# Tuning a minibinder against a Nitrosotalea Roadblock/LAMTOR2 protein

The target is a Roadblock/LAMTOR2 domain-containing protein from Nitrosotalea.

Target sequence: MSIIHDNYFEFDILCNDIANLDNDVEFVAVLNHKGRVIETKARENGIDKILTMQKKEMFFMQCVLQISMNRDHDDEFGKVKSSILERERSTTLLFEFFNYVILVVSRPGLNPIQLKNSIMEKMNNIKKADLVC

Starting binder: NAKLKYLFKFLELLSDYLQDAKEERGDEDDDDELEKIDAQIDRAKQQLRQLSDDDDDDSDDDEIRKAAKDVYKIAEEIIAFVEKRRERR

Here is the predicted structure of the unmutated complex.
């Protein structure tokens, strides 16, 4: 008997591995399809010091909505791999992982394509290990 | 219309968030605020349905923009209410 969904993946390890990719990765979260936080990792000066809890909840819902809206074209273009939004003071990266959304917030100076590739490598490694049964 | 579809999905997420909070043990003094919030959600859904039904060439971008502002205000009220209710536990 397997544990349903919330405990199938080692999301705490994934969040830590992503946060450790670079000191400028400020916040990592795994969100379910309703925008609820399953697991998170934040640096001391990360997003928690910039956003109130109320603004974080709004932000999380908007992140999962972006992914949900993009699924309309999966038949034409395949599934979304990543979404990157660069702002003056932050970069947001979103990834689809099964029915979860992985959210990463970093400082703006990082190369977002290199960071995206490193995050996807971490996601793929945990997926392979969890599916060997 | 992609903007209207987004706003419908957002209201669905907000309704689910509020419903999850209603099912949690909470302060019974909240019933009047919950009724007000539910009425706001229903009015916003009705407004969006009307705008969706008028999706011929006569669409009014200003009405869609106003509807988006209303949904965002409702979102702020719902999230603030739920966070305050959870802090009282």

Every structure here, and every verdict on whether a mutation helps, harms or preserves binding, comes from computation rather than measurement.

## Round 1: D16A/I79A

With D16A/I79A, computed binding goes down sharply, and the starting sequence remains the parent. In that design, binder Asp16 in helix 1 rests against target Lys34, while Ile79 in helix 3 lies across target Gln54, Glu57 and Met58. The mutant cannot be placed reliably on the target. Alanine probably leaves gaps at both sites, but their effects cannot be separated.

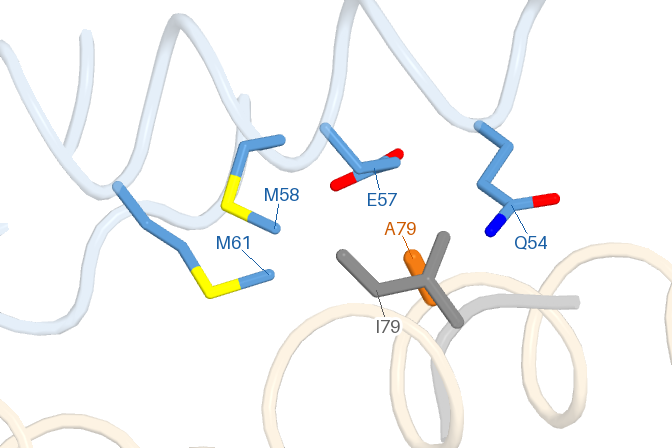
The I79A site with target Gln54, Glu57, Met58 and Met61, showing the old side chain in gray, the new in orange and target residues in blue. These views use one predicted model apiece and draw its polar contacts as dashes; the description keeps to bonds found in a majority of the models.

## Round 2: V82N/E83I

V82N/E83I is favored by the calculation and becomes the parent sequence. Binder Glu83 touches target Met53 but sits near the like-charged Glu57. Isoleucine removes that charge and meets both Met53 and Gln54. Binder Arg86 also gains a salt bridge to target Glu57, while Asp20 loses one to target Arg36. Position 82 makes no lasting contact either way, so relief of repulsion at 83 is a plausible explanation, though neither mutation is tested alone.

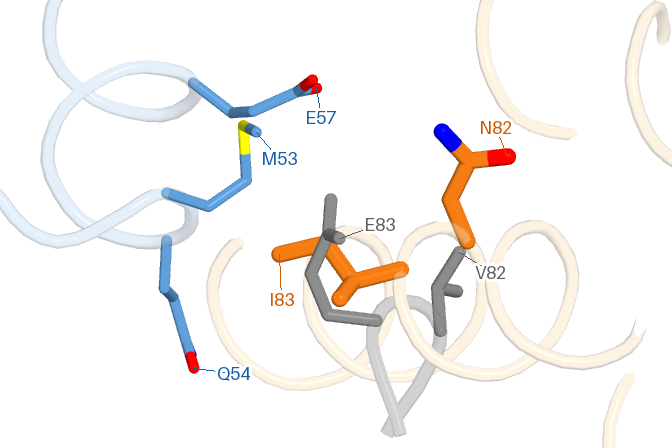
E83I and V82N, shown with target Met53, Gln54 and Glu57.

## Round 3: K5R

K5R leaves predicted affinity essentially unchanged and is not kept. Arginine preserves the salt bridge from binder Lys5, in helix 1, to target Asp72, but gives up the contact with target Met69. Binder Lys9 and Phe10 also lose contacts nearby. Either positive side chain seems adequate here.

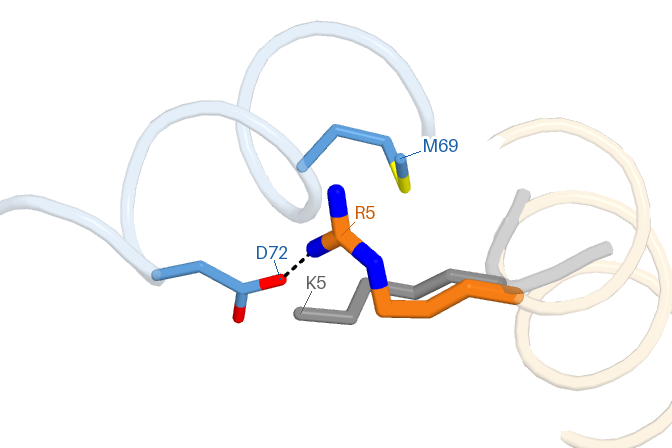
K5R beside target Met69 and Asp72.

## Round 4: Y6V/K9I

The Y6V/K9I mutant is far less likely to bind, by the model, and is discarded. In the parent, binder Tyr6 covers target Leu65 and Met69, and Lys9 lies along target Ser68 and Met69 while pairing with Asp72. The mutant has no dependable binding geometry. Valine lacks the ring's reach and isoleucine cannot form a salt bridge, so either could be responsible. Both are also branched at the beta carbon, which tends to suit helices less well.

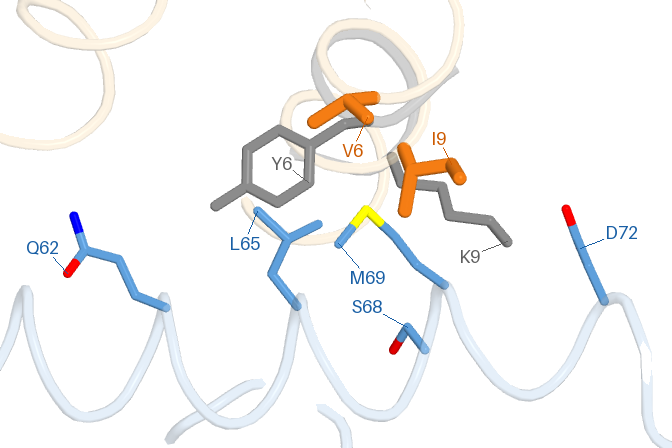
K9I and Y6V with target Gln62, Leu65, Ser68, Met69 and Asp72.

## Round 5: E76Y

Predicted affinity increases with E76Y, which is carried forward. Binder Glu76, in helix 3, makes only a backbone hydrogen bond with target Gln54. Tyrosine instead lies against Gln54 and Met58, and an aromatic ring is a good partner for methionine's polarizable side chain. Binder Phe10 also regains target Met58, and the bridge from binder Asp20 to target Arg36 returns. Better enclosure of Met58 may explain the gain.

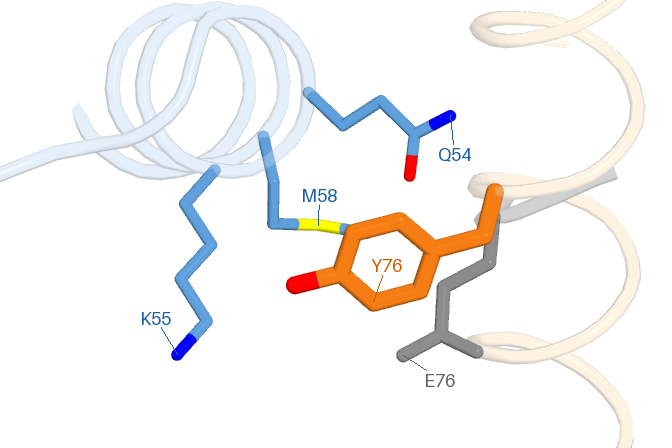
E76Y near target Gln54, Lys55 and Met58.

## Round 6: D16E/R65D

D16E/R65D is predicted to destabilize the complex, so the parent sequence stands. Binder Glu16 still touches target Lys34, and binder position 65, in helix 3, has no stable target contact before or after. However, binder Lys9 loses target Ser68, and Leu13 loses target Val64. The longer acid might shift helix 1, or the charge reversal might disturb the binder itself.

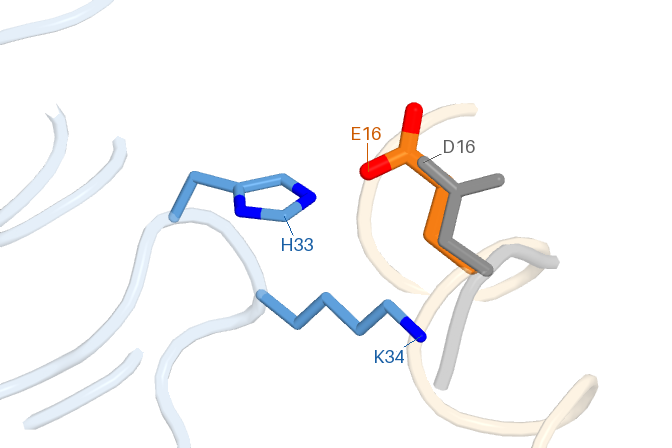
D16E next to target His33 and Lys34.

## Round 7: L13M

L13M makes the design more likely to bind, by the model, and joins the parent sequence. Both side chains at this helix 1 position touch target Lys34, Met61, Val64 and Leu65. Flexible, unbranched methionine may fit this largely nonpolar patch a little differently, but the contacts do not explain the gain.

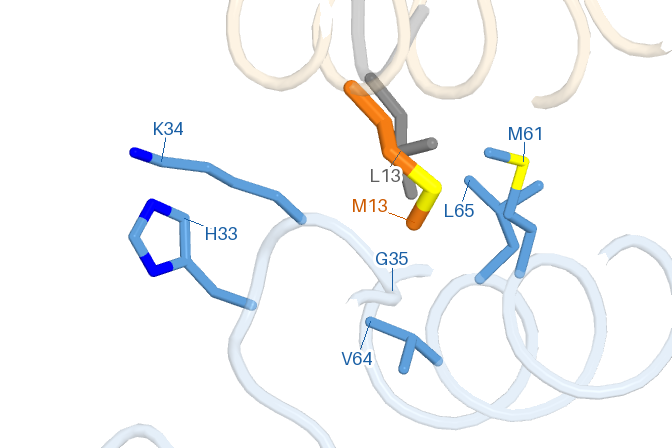
L13M among target His33, Lys34, Gly35, Met61, Val64 and Leu65.

## Round 8: Y76L

Computed binding goes down with Y76L, and tyrosine stays. Binder Leu76 still reaches target Gln54 and Met58, but binder Phe10 loses Met58. Together with round 5, this suggests that hydrophobicity alone is not enough at 76: the broad ring may help seat Met58 between binder helices 1 and 3.

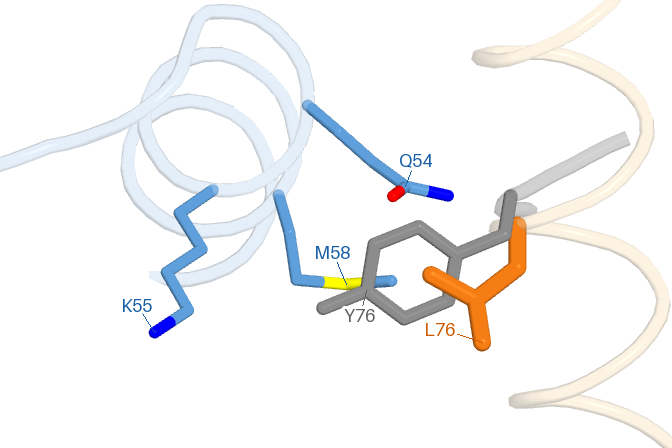
Y76L with target Gln54, Lys55 and Met58.

## Round 9: F10M

F10M is disfavored by the calculation and is dropped. Binder Phe10 spans target Met58, Met61 and Leu65, whereas methionine retains only Leu65. Binder Tyr72 also loses target Met58. A wide, rigid ring appears to fill this hydrophobic surface better than a slender chain.

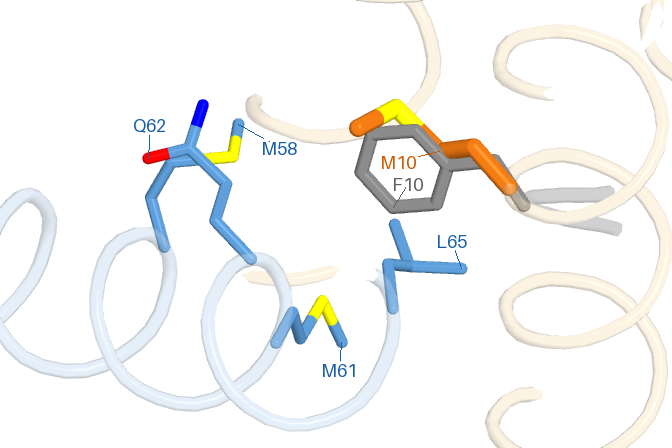
F10M facing target Met58, Met61, Gln62 and Leu65.

## Round 10: A80V

With A80V, computed binding holds about level, and the parent sequence is retained. Binder Ala80, in helix 3, only grazes target Gln54, and valine makes fuller contact. Extra nonpolar surface against this polar side chain apparently adds little.

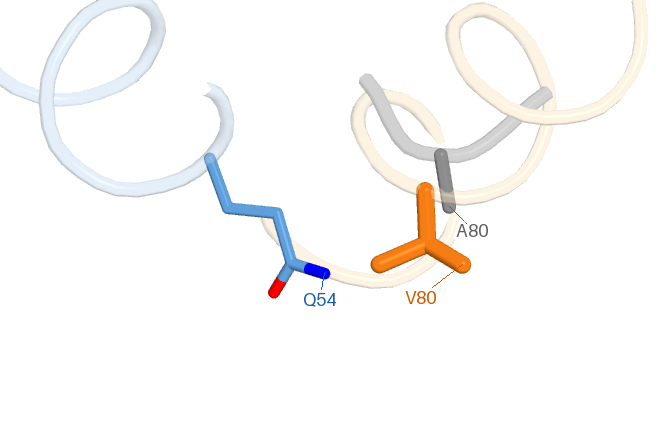
A80V beside target Gln54.

## Round 11: F10M/M13L

Predicted affinity decreases with F10M/M13L, and neither mutation is kept. Binder Met10 again misses target Met58 and Met61, while Leu13 keeps target Lys34, Met61 and Leu65 but loses Val64. A new hydrogen bond from binder Lys9 to target Ser68 does not compensate. Since F10M is disfavored on its own, this round says little about position 13.

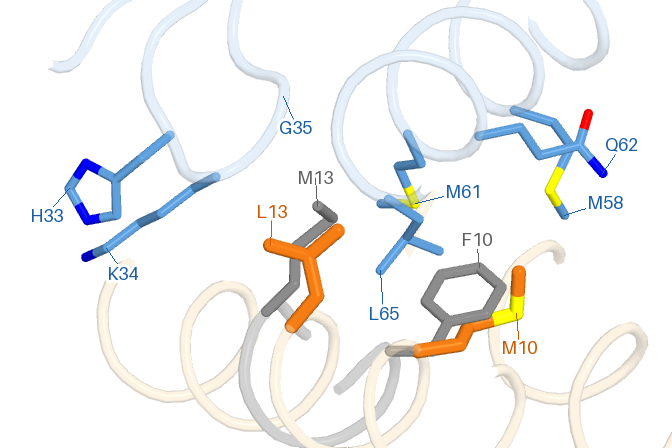
M13L and F10M with target residues including Lys34, Met58, Met61 and Leu65.

## Round 12: Y72F/R89P

Y72F/R89P is roughly neutral in the calculation, so the parent sequence is unchanged. Binder Phe72, in helix 3, touches target Met58 just as tyrosine does, suggesting that the hydroxyl is dispensable. Position 89, the binder's last residue, has no persistent target contact in either form.

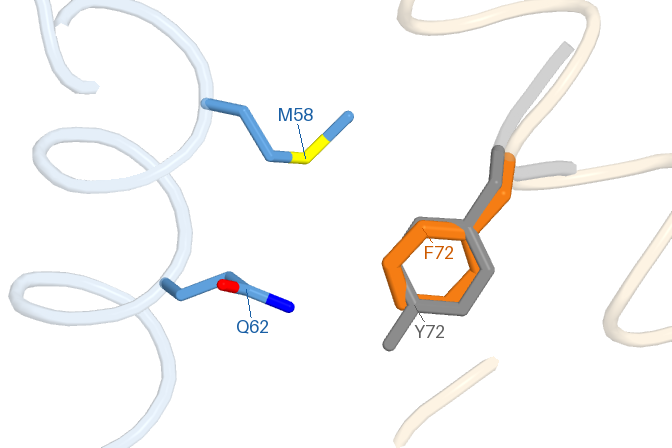
Y72F near target Met58 and Gln62.

## Round 13: F10L/E24R

F10L/E24R is predicted to destabilize the complex greatly and is rejected. Binder Leu10 keeps target Met58 and Leu65 but not Met61. Near the end of helix 1, arginine abolishes the salt bridge from binder Glu24 to target Arg36 and makes no lasting contact of its own. Other contacts rearrange, and binder Lys9 loses its bridge to target Asp72. Poorer packing and the reversed charge could both contribute.

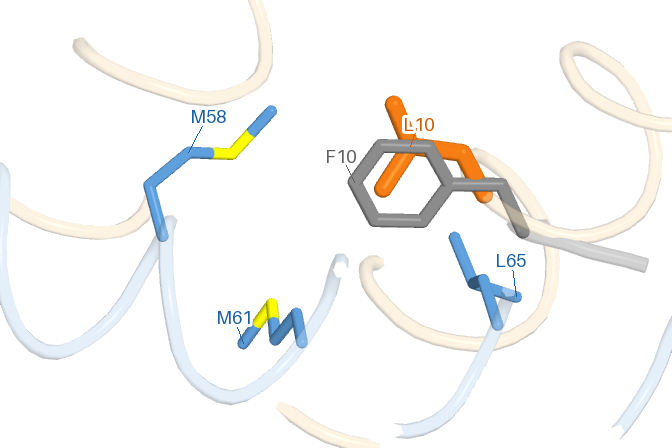
F10L with target Met58, Met61 and Leu65.

## Round 14: D16T

Predicted affinity decreases steeply with D16T, so aspartate stays. Binder Thr16 still touches target Lys34, and binder Tyr76 even gains a backbone hydrogen bond with target Gln54, so the contacts do not account for the drop. Losing a negative charge near Lys34, or adding beta branching to the helix, may matter. Glutamate also appears in a disfavored mutant, alongside R65D, so charge may not be the whole story.

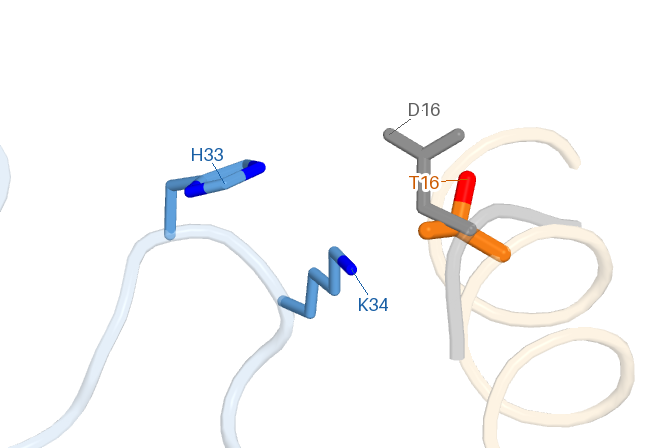
D16T beside target His33 and Lys34.

## Round 15: A21V/A80N

Computed binding goes up with A21V/A80N, and both mutations enter the parent sequence. Binder position 21, in helix 1, has no consistent target contact, and Asn80 only brushes target Gln54, as alanine does. The only new interaction puts binder Arg85 near target Arg36, a pairing of like charges. The contacts leave the gain unexplained, and neither mutation can be credited alone.

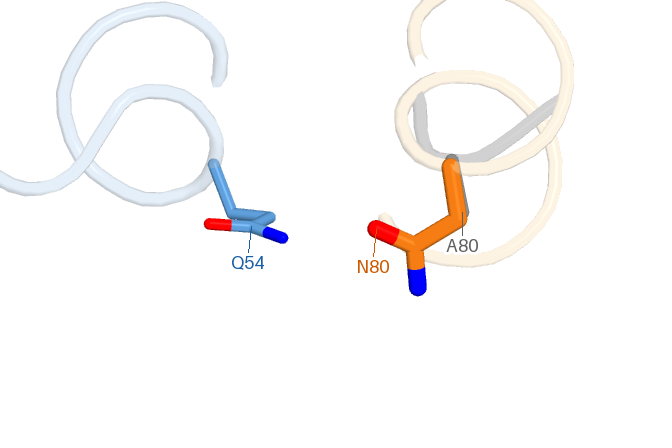
A80N next to target Gln54.

## Round 16: M13L

M13L makes little difference to predicted affinity, and methionine is retained. Binder Leu13 loses target Val64 but keeps Lys34, Met61 and Leu65, while binder Tyr17 gains a hydrogen bond to target Glu57. Methionine's advantage in round 7 therefore seems to depend on the surrounding sequence.

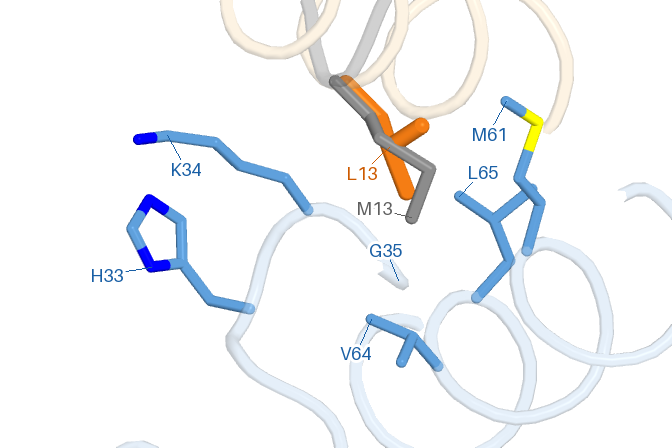
M13L with target His33, Lys34, Gly35, Met61, Val64 and Leu65.

## Round 17: E24L/N80H

The E24L/N80H mutant is less likely to bind, by the model, and is set aside. Binder Leu24 cannot maintain the salt bridge to target Arg36, and His80 only skims target Gln54. Binder Tyr17 gains a hydrogen bond to target Glu57, and binder Arg85 no longer sits near target Arg36, but these changes are not enough. The lost bridge is a likely cause, echoing round 13, although position 24 is never changed alone.

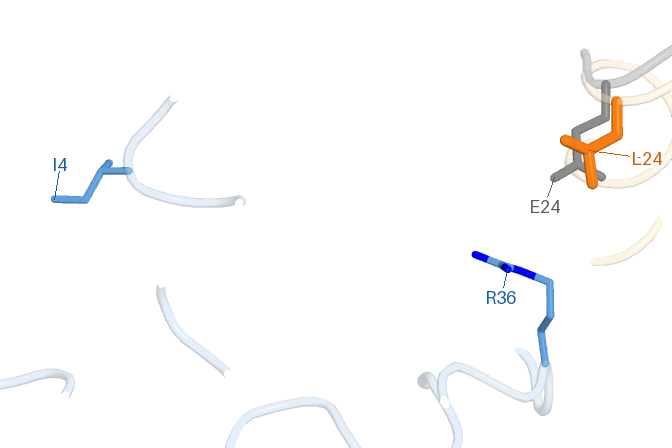
E24L with target Ile4 and Arg36.

## What this target wants from a binder

The best design comes from round 15 and carries L13M/A21V/E76Y/A80N/V82N/E83I. Its predicted binding is far better than that of the start, and its interface is modelled with confidence.

Final binder: NAKLKYLFKFLEMLSDYLQDVKEERGDEDDDDELEKIDAQIDRAKQQLRQLSDDDDDDSDDDEIRKAAKDVYKIAYEIINFNIKRRERR

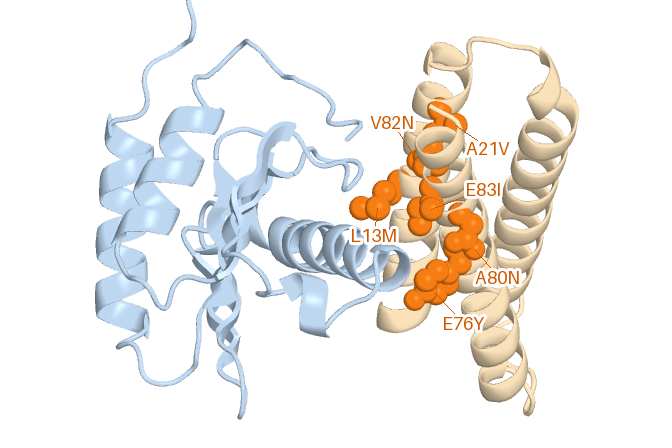
The final complex, with the target in pale blue, the binder in pale orange and side chains that differ from the start as orange spheres.

The predictions favor large hydrophobic side chains over target Met58, Met61, Val64, Leu65 and Met69. Binder helix 1 supplies Tyr6, Phe10, Met13, Leu14 and Tyr17, and helix 3 adds Tyr72, Tyr76 and Ile79. Aromatic rings are preferred at 10 and 76. Position 72 accepts tyrosine or phenylalanine, and in the final design 13 accepts methionine or leucine.

Around this core, the predictions favor complementary charge: positive residues at binder positions 5 and 9 for target Asp72, and acidic Asp16, Asp20 and Glu24 toward target Lys34 and Arg36. Isoleucine at binder position 83 appears to suit target Met53 and Gln54 while avoiding repulsion from Glu57.

The calculations argue against replacing the rings at 10 or 76 with nonaromatic side chains, and against threonine at 16. From paired mutations only, they also caution against shrinking Tyr6 or Ile79 and removing the charge of Lys9 or Glu24.